# Shaping a Minibinder to the Surface Loops of a Phospholipid Scramblase

The surface that this binder covers on a phospholipid scramblase from Cyprinoidei consists mostly of loops rich in aromatic and aliphatic side chains, bordered by a helix near the C-terminus. The binder is a helical miniprotein of 82 residues. Every structure and binding change described here is a computational prediction rather than an experimental observation.

Target sequence: MLPETCLSPLEVTAMLSSPNPYHYPSQLEGLTRIERLFVFRDHPECIEVCCEVQPNRSYSVKDDSGNKVFSVTEADDCCGSQYAERFFVMNVTDNLNREVIRLVHPSVCTRCSSHELEVQSPPGTPIGYVRQNWHILLPKFTVENERGEPEFKIMGPSVFWTCCTDVNFELVPLNAAAVERSFGRIINPSYWAGPNPGANFVLEFPSSLQVKMKATVLGACILIHNMYYENKQ

Starting binder: MNEKIWELSRGQRRYLRVNYRYAKKNGIADSKAEFLAKFRASLAELKAEGEFSEQEIAAAELIIEVVEALSDEEFEEFMARA

In the starting complex, binder helix 2 lies against the target's W134–P139 loop and its helical residues M227 and Y228. Helix 3 meets target I136 and L137, while helix 4 reaches the target's S158–W161 loop. Each variant is built from and compared with the parent, meaning the best design up to that point.

## Helices 2 and 4 against the target loops

The first variant carries Y15F in helix 2. Binder Y15 nestles among target I136, L137, L138, P139, W161 and Y228, and hydrogen-bonds to the backbone of H135 and L138. The variant is predicted to bind better and becomes the parent. F15 gives up the hydrogen bonds and the Y228 contact but keeps the other packing, and binder A59 now touches target V159. Burying a hydroxyl means stripping away its water, a cost that these hydrogen bonds may not repay.

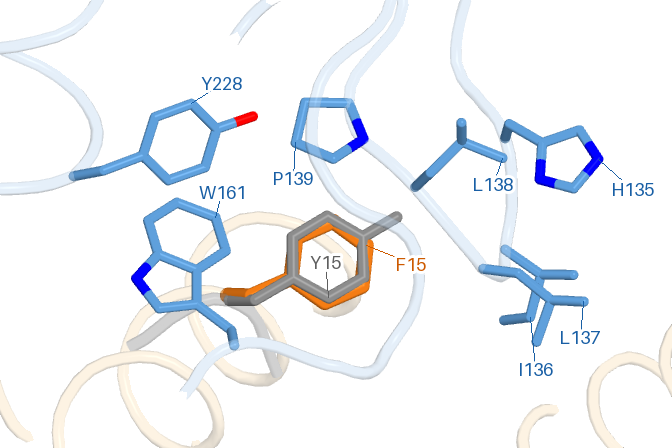
Y15F beside target H135–P139, W161 and Y228, with the old side chain in gray, the new one in orange and target residues in blue. Here and below, any dashes link polar atoms that lie close in one sampled model; a bond that most other predictions lack is treated as absent in the text.

F15L replaces the ring lying against target I136–P139 and W161 with a branched aliphatic side chain. This variant is predicted to bind worse. L15 only grazes target Y228, binder V18 loses target M227, and binder N19 loses hydrogen bonds to target W134 and H135. Leucine probably lacks the reach and broad face needed to fill the site.

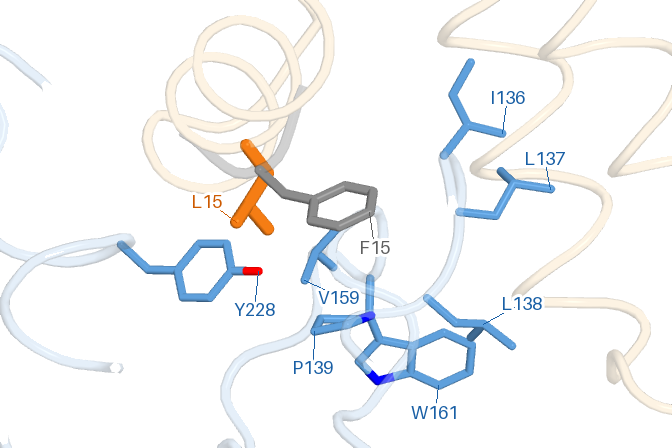
F15L with target I136–P139, V159, W161 and Y228.

In helix 4, I63F enlarges a side chain that rests on target V159. The result is predicted to bind worse, so I63 stays. F63 finds no lasting contact with the target, and binder A59 also loses V159. The rigid ring may be unable to fit where isoleucine does.

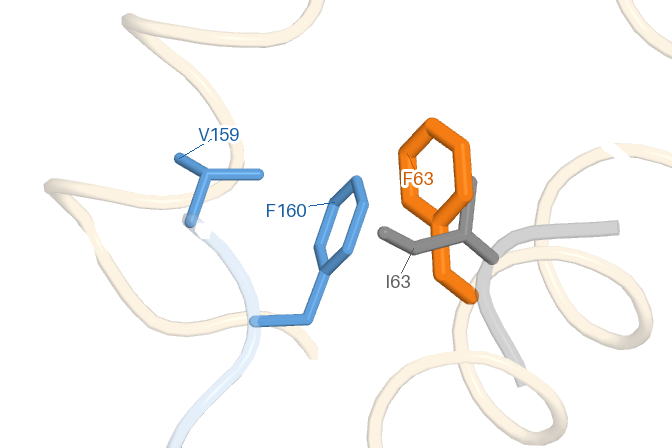
I63F near target V159 and F160.

The next variant pairs F15Y, which restores the hydroxyl beside target I136–P139, with E56M in helix 4, where glutamate hydrogen-bonds to target S158. It is predicted to bind worse than the parent. Y15 regains its bonds to the target backbone but loses I136, while M56 trades the S158 bond for packing against target F160. The outcome agrees with the earlier preference for F15, although the effect of E56M cannot be separated.

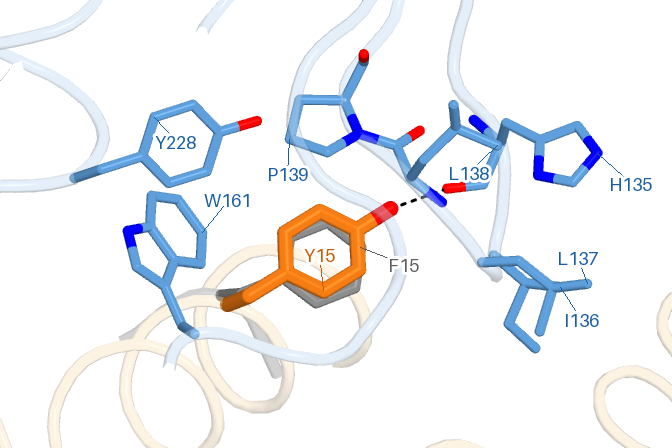
F15Y among target H135–P139, W161 and Y228.

R14F alters a helix 2 arginine that only brushes target Y228, Y229 and N231. The variant is predicted to bind far worse. F14 lodges among target P157, V167, F169, Y228 and Y229, and the binder shifts. Binder R10 gains new partners, but F15, V18 and N19 lose their respective contacts with target L138, M227 and H135. A plausible reading is that the ring draws helix 2 toward another hydrophobic patch at the expense of its original fit.

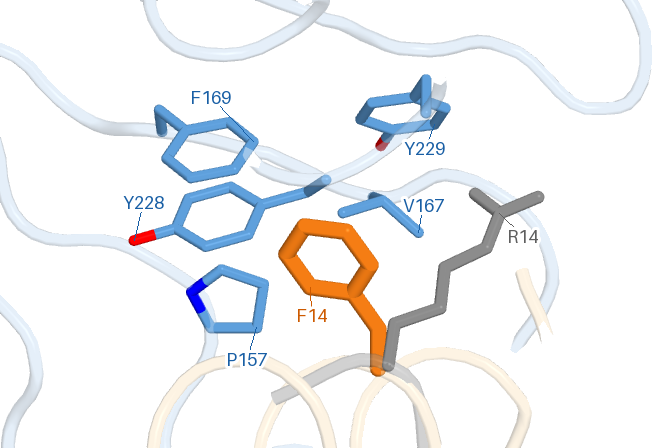
R14F with target P157, V167, F169, Y228 and Y229, the parent overlaid on the new pose.

## Helices 2 and 3 around target W134–L137

R14Q changes the same lightly engaged arginine, together with F39Y in helix 3, where phenylalanine contacts target I136, L137 and V159. This combination is predicted to bind better, and both mutations pass into the parent. Q14 hydrogen-bonds to the backbone of target M227 and lies against Y228, which binder F15 now also touches. Y39 keeps I136 and L137. A neutral amide seems well suited to the target backbone here, but this variant alone cannot assign the credit.

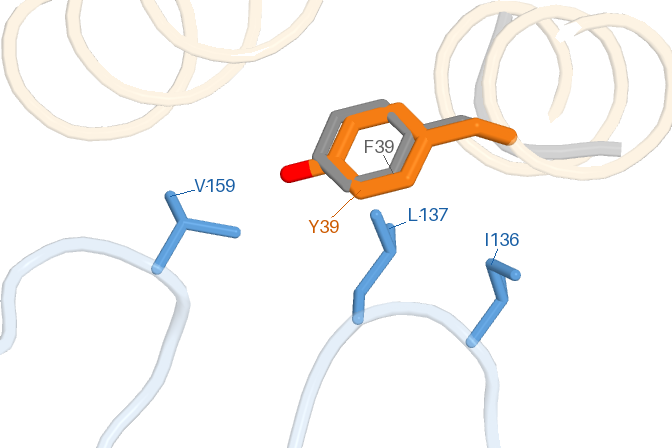
F39Y beside target I136, L137 and V159.

N19L and Y22F both remove polar groups from helix 2. Binder N19 packs against target W134 and I136, hydrogen-bonding to W134 and the backbone of H135 and I136, while Y22 leans on target Q132 and W134. The double mutant is predicted to bind far worse. The binder moves, placing L19 on target L137 and F22 on Y228, and F15 loses L137 and L138. Leucine cannot reproduce the amide's hydrogen bonds, which may hold the helix in register, though Y22F could also contribute.

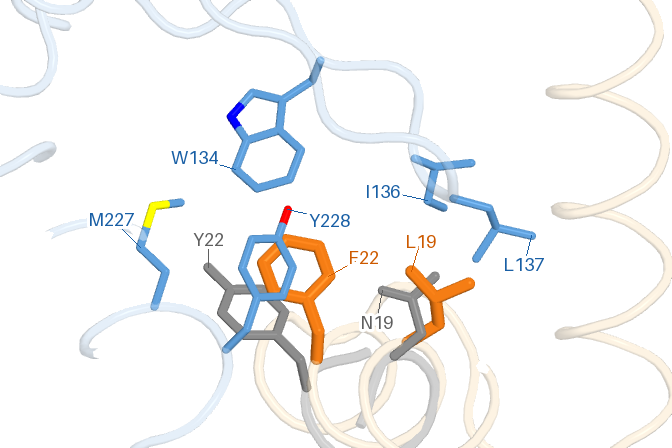
N19L and Y22F with target W134, I136, L137, M227 and Y228, the parent overlaid on the new pose.

In helix 3, K38D reverses the charge of a residue that skims target I136, and Y39L replaces the ring covering I136 and L137. Together they give a variant predicted to bind worse. D38 has no stable target partner, and L39 reaches only I136. Binder S42 gains contact with I136, but N19 and F35 lose it. Either the smaller side chain or a carboxylate near this nonpolar patch could be responsible.

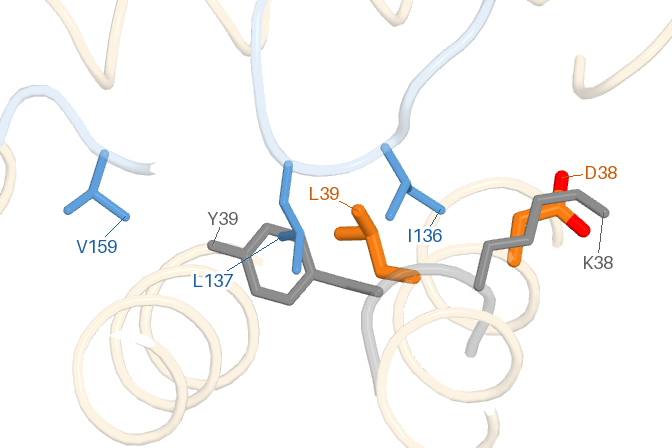
K38D and Y39L near target I136, L137 and V159.

Y39I, made alone, replaces the same ring over target I136 and L137. It is predicted to bind worse, and the parent keeps Y39. Like leucine, isoleucine touches I136 but misses L137, suggesting that an aromatic ring is better able to span the pair.

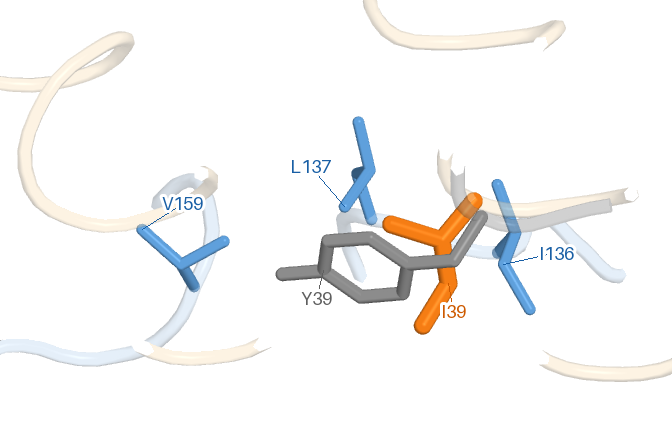
Y39I with target I136, L137 and V159.

## The rim and the aromatic contacts

G11E and R21E introduce acids into helix 2. Binder G11 lies just within reach of target W161, and R21 has no persistent target contact. The variant is predicted to bind about as well as the parent and is not kept. E11 packs against target F160 and Y229, and E21 forms a salt bridge with target R86, while binder Y22 loses target Q132. The new interactions may only offset the cost of drawing charged groups out of water.

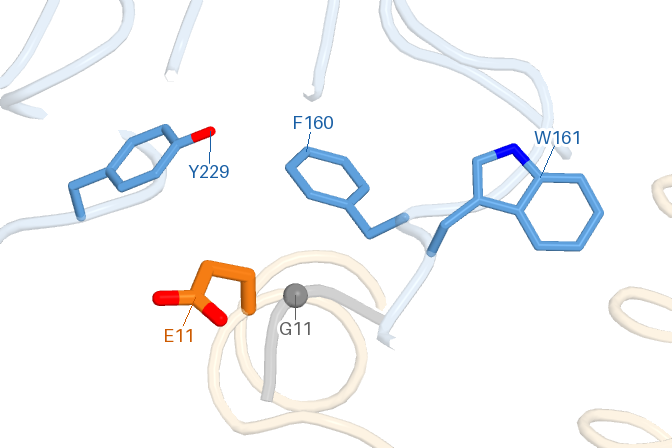
G11E beside target F160, W161 and Y229.

Y39F removes the hydroxyl from the ring that rests on target I136 and L137. Predicted binding is essentially unchanged, so Y39 remains. F39 contacts the same pair; elsewhere, binder K38 gains target I136 and F15 loses Y228. The ring therefore appears to matter more than its hydroxyl. Because this variant retains Q14, it also points to R14Q as the likely source of the earlier joint gain.

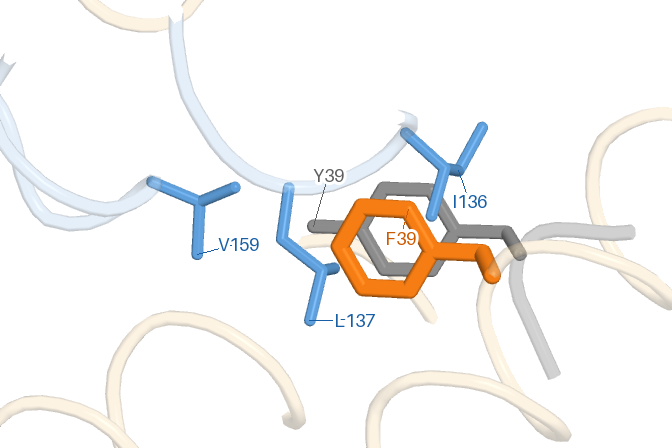
Y39F with target I136, L137 and V159.

At the binder's C-terminus, A82T changes a residue in marginal contact with target N231. The variant is predicted to bind much like the parent and is set aside. T82 touches target K232, but a contact at a potentially mobile chain end probably adds little.

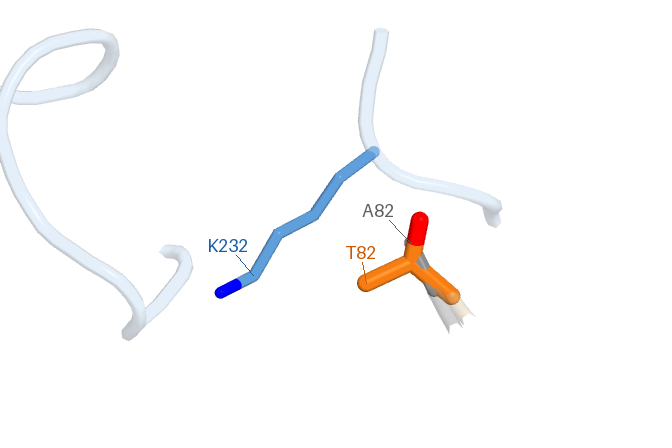
A82T beside target K232.

R21E now appears alone, replacing the arginine that has no regular partner on the target. Predicted binding stays about the same, and R21 is retained. E21 merely approaches target R86, so the salt bridge seen alongside G11E does not seem to be a dependable feature.

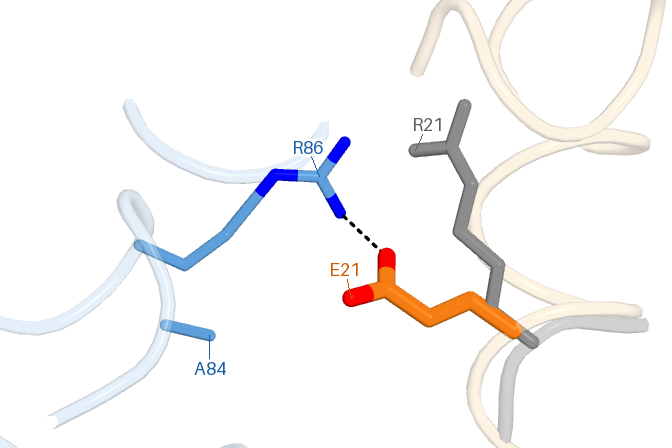
R21E near target A84 and R86.

Y22E puts an acid in place of the helix 2 ring that lies against target Q132 and W134. This variant is predicted to bind worse. E22 keeps Q132 but loses W134; binder N19 also loses its bond to the target's I136 backbone, and F52 parts from target S158. Glutamate is presumably a poor substitute for a broad aromatic surface beside tryptophan.

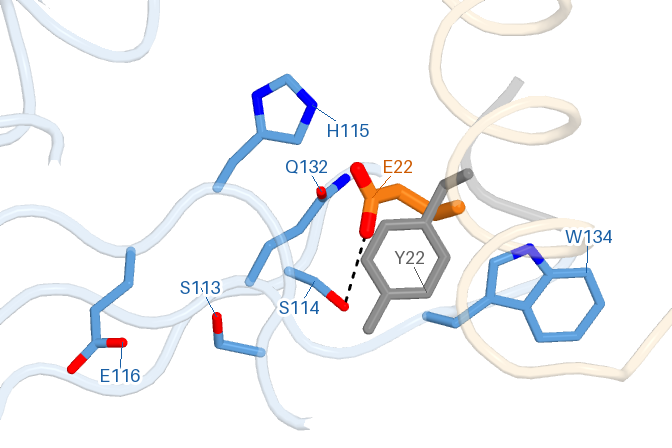
Y22E with target S113–E116, Q132 and W134.

## Target H135 and the binder loop before helix 4

N19F replaces the asparagine that hydrogen-bonds along target W134–I136, while F52L changes a binder loop residue resting on target L137 and S158. The variant is predicted to bind far worse. No reliable arrangement of the complex emerges, so there are no new contacts to explain the result. It is consistent with a need for the small polar N19, but neither variant at that position changes it alone.

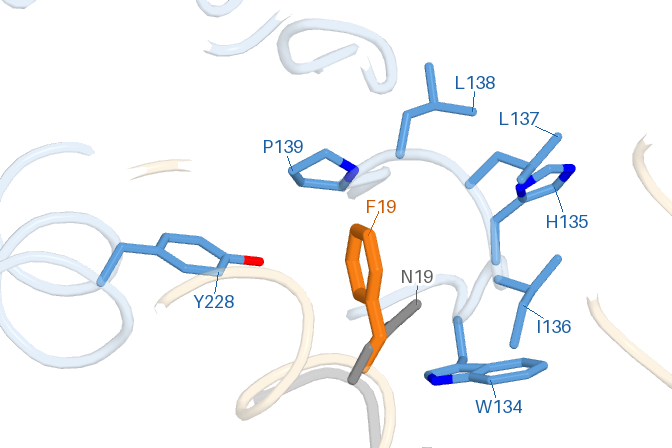
N19F with target W134–P139 and Y228, the variant overlaid on the parent's pose.

F52Y adds a hydroxyl to that same loop ring beside target L137 and S158. The variant is predicted to bind far better and becomes the parent. Y52 keeps L137, leaves S158, and both packs against and hydrogen-bonds to target H135. The binder settles into a different position: R21 meets target E85, K25 forms a salt bridge with target E116, and F35 reaches target W134. Some contacts lapse, including binder F15 with Y228 and the hydrogen bond from N19 to W134. The hydroxyl probably supplies a polar partner for the histidine, though the gain may reflect the whole rearrangement.

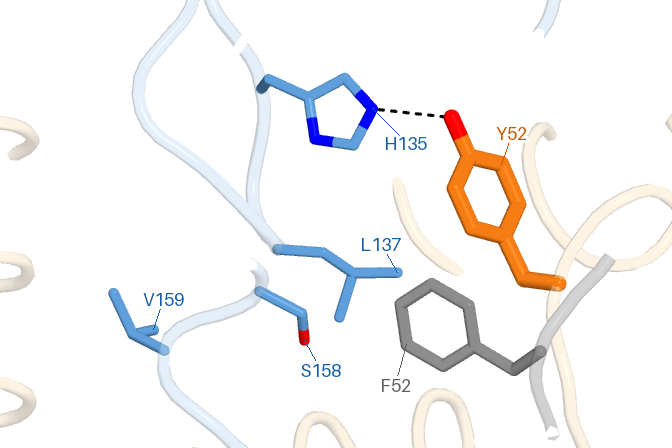
F52Y with target H135, L137, S158 and V159.

E51V and S53D flank this tyrosine. Binder E51 makes only glancing contact with target A177, and S53 has no consistent target partner. With both mutations, the binder is predicted to bind worse, so neither is kept. Neither new side chain engages the target steadily, yet the binder shifts. N19 recovers its hydrogen bonding to target W134, while the new contacts of R21, K25 and F35 disappear. Direct contacts at the mutated sites do not explain this; a change in loop shape is one possibility.

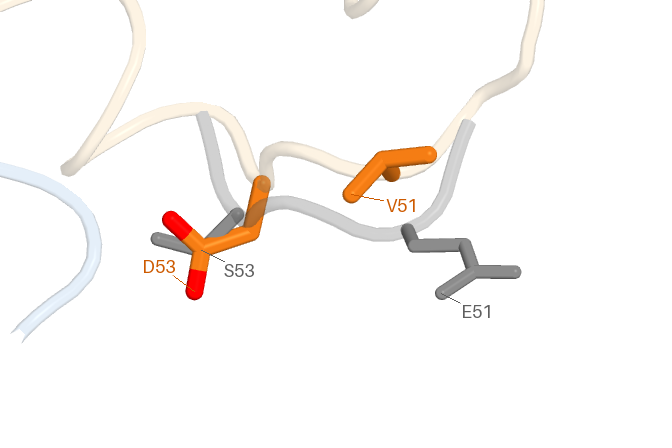
E51V and S53D, with the parent overlaid on the new pose and no target residue near enough to draw.

## The interface as a whole

The best design carries R14Q, Y15F, F39Y and F52Y. It is predicted to bind far better than the starting binder, and its interface is modelled with confidence.

Final binder: MNEKIWELSRGQRQFLRVNYRYAKKNGIADSKAEFLAKYRASLAELKAEGEYSEQEIAAAELIIEVVEALSDEEFEEFMARA

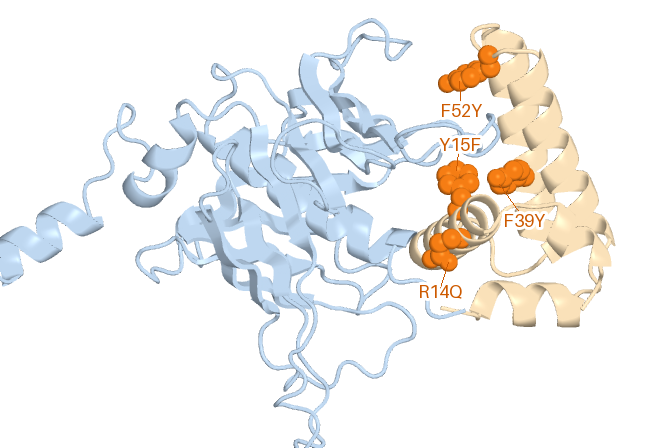
The final complex, with the target in pale blue, the binder in pale orange and side chains that differ from the start as orange spheres.

The predictions favor a binder that surrounds the target's W134–P139 loop with aromatic rings and a few well-placed polar groups. Binder position 15 does best with phenylalanine, which covers target I136–P139. Position 22 favors a ring against target W134, position 39 accepts phenylalanine or tyrosine beside target I136, and position 52 strongly favors tyrosine, paired with target H135. Among the polar residues, binder Q14 suits the backbone of target M227, and N19 appears worth preserving for its bond to the H135 backbone. Binder I63 is preferred over phenylalanine.

The predictions argue against aliphatic replacements at binder positions 15 and 39, an acid at 22, and phenylalanine at 14. Hydrophobic residues at 19 and changes flanking Y52 also look unfavorable, although that evidence comes only from paired mutations. Acids at 11 and 21 or threonine at 82 bring no clear predicted benefit, and added contacts seem worthwhile only when the binder keeps its fit around the target's W134–P139 loop.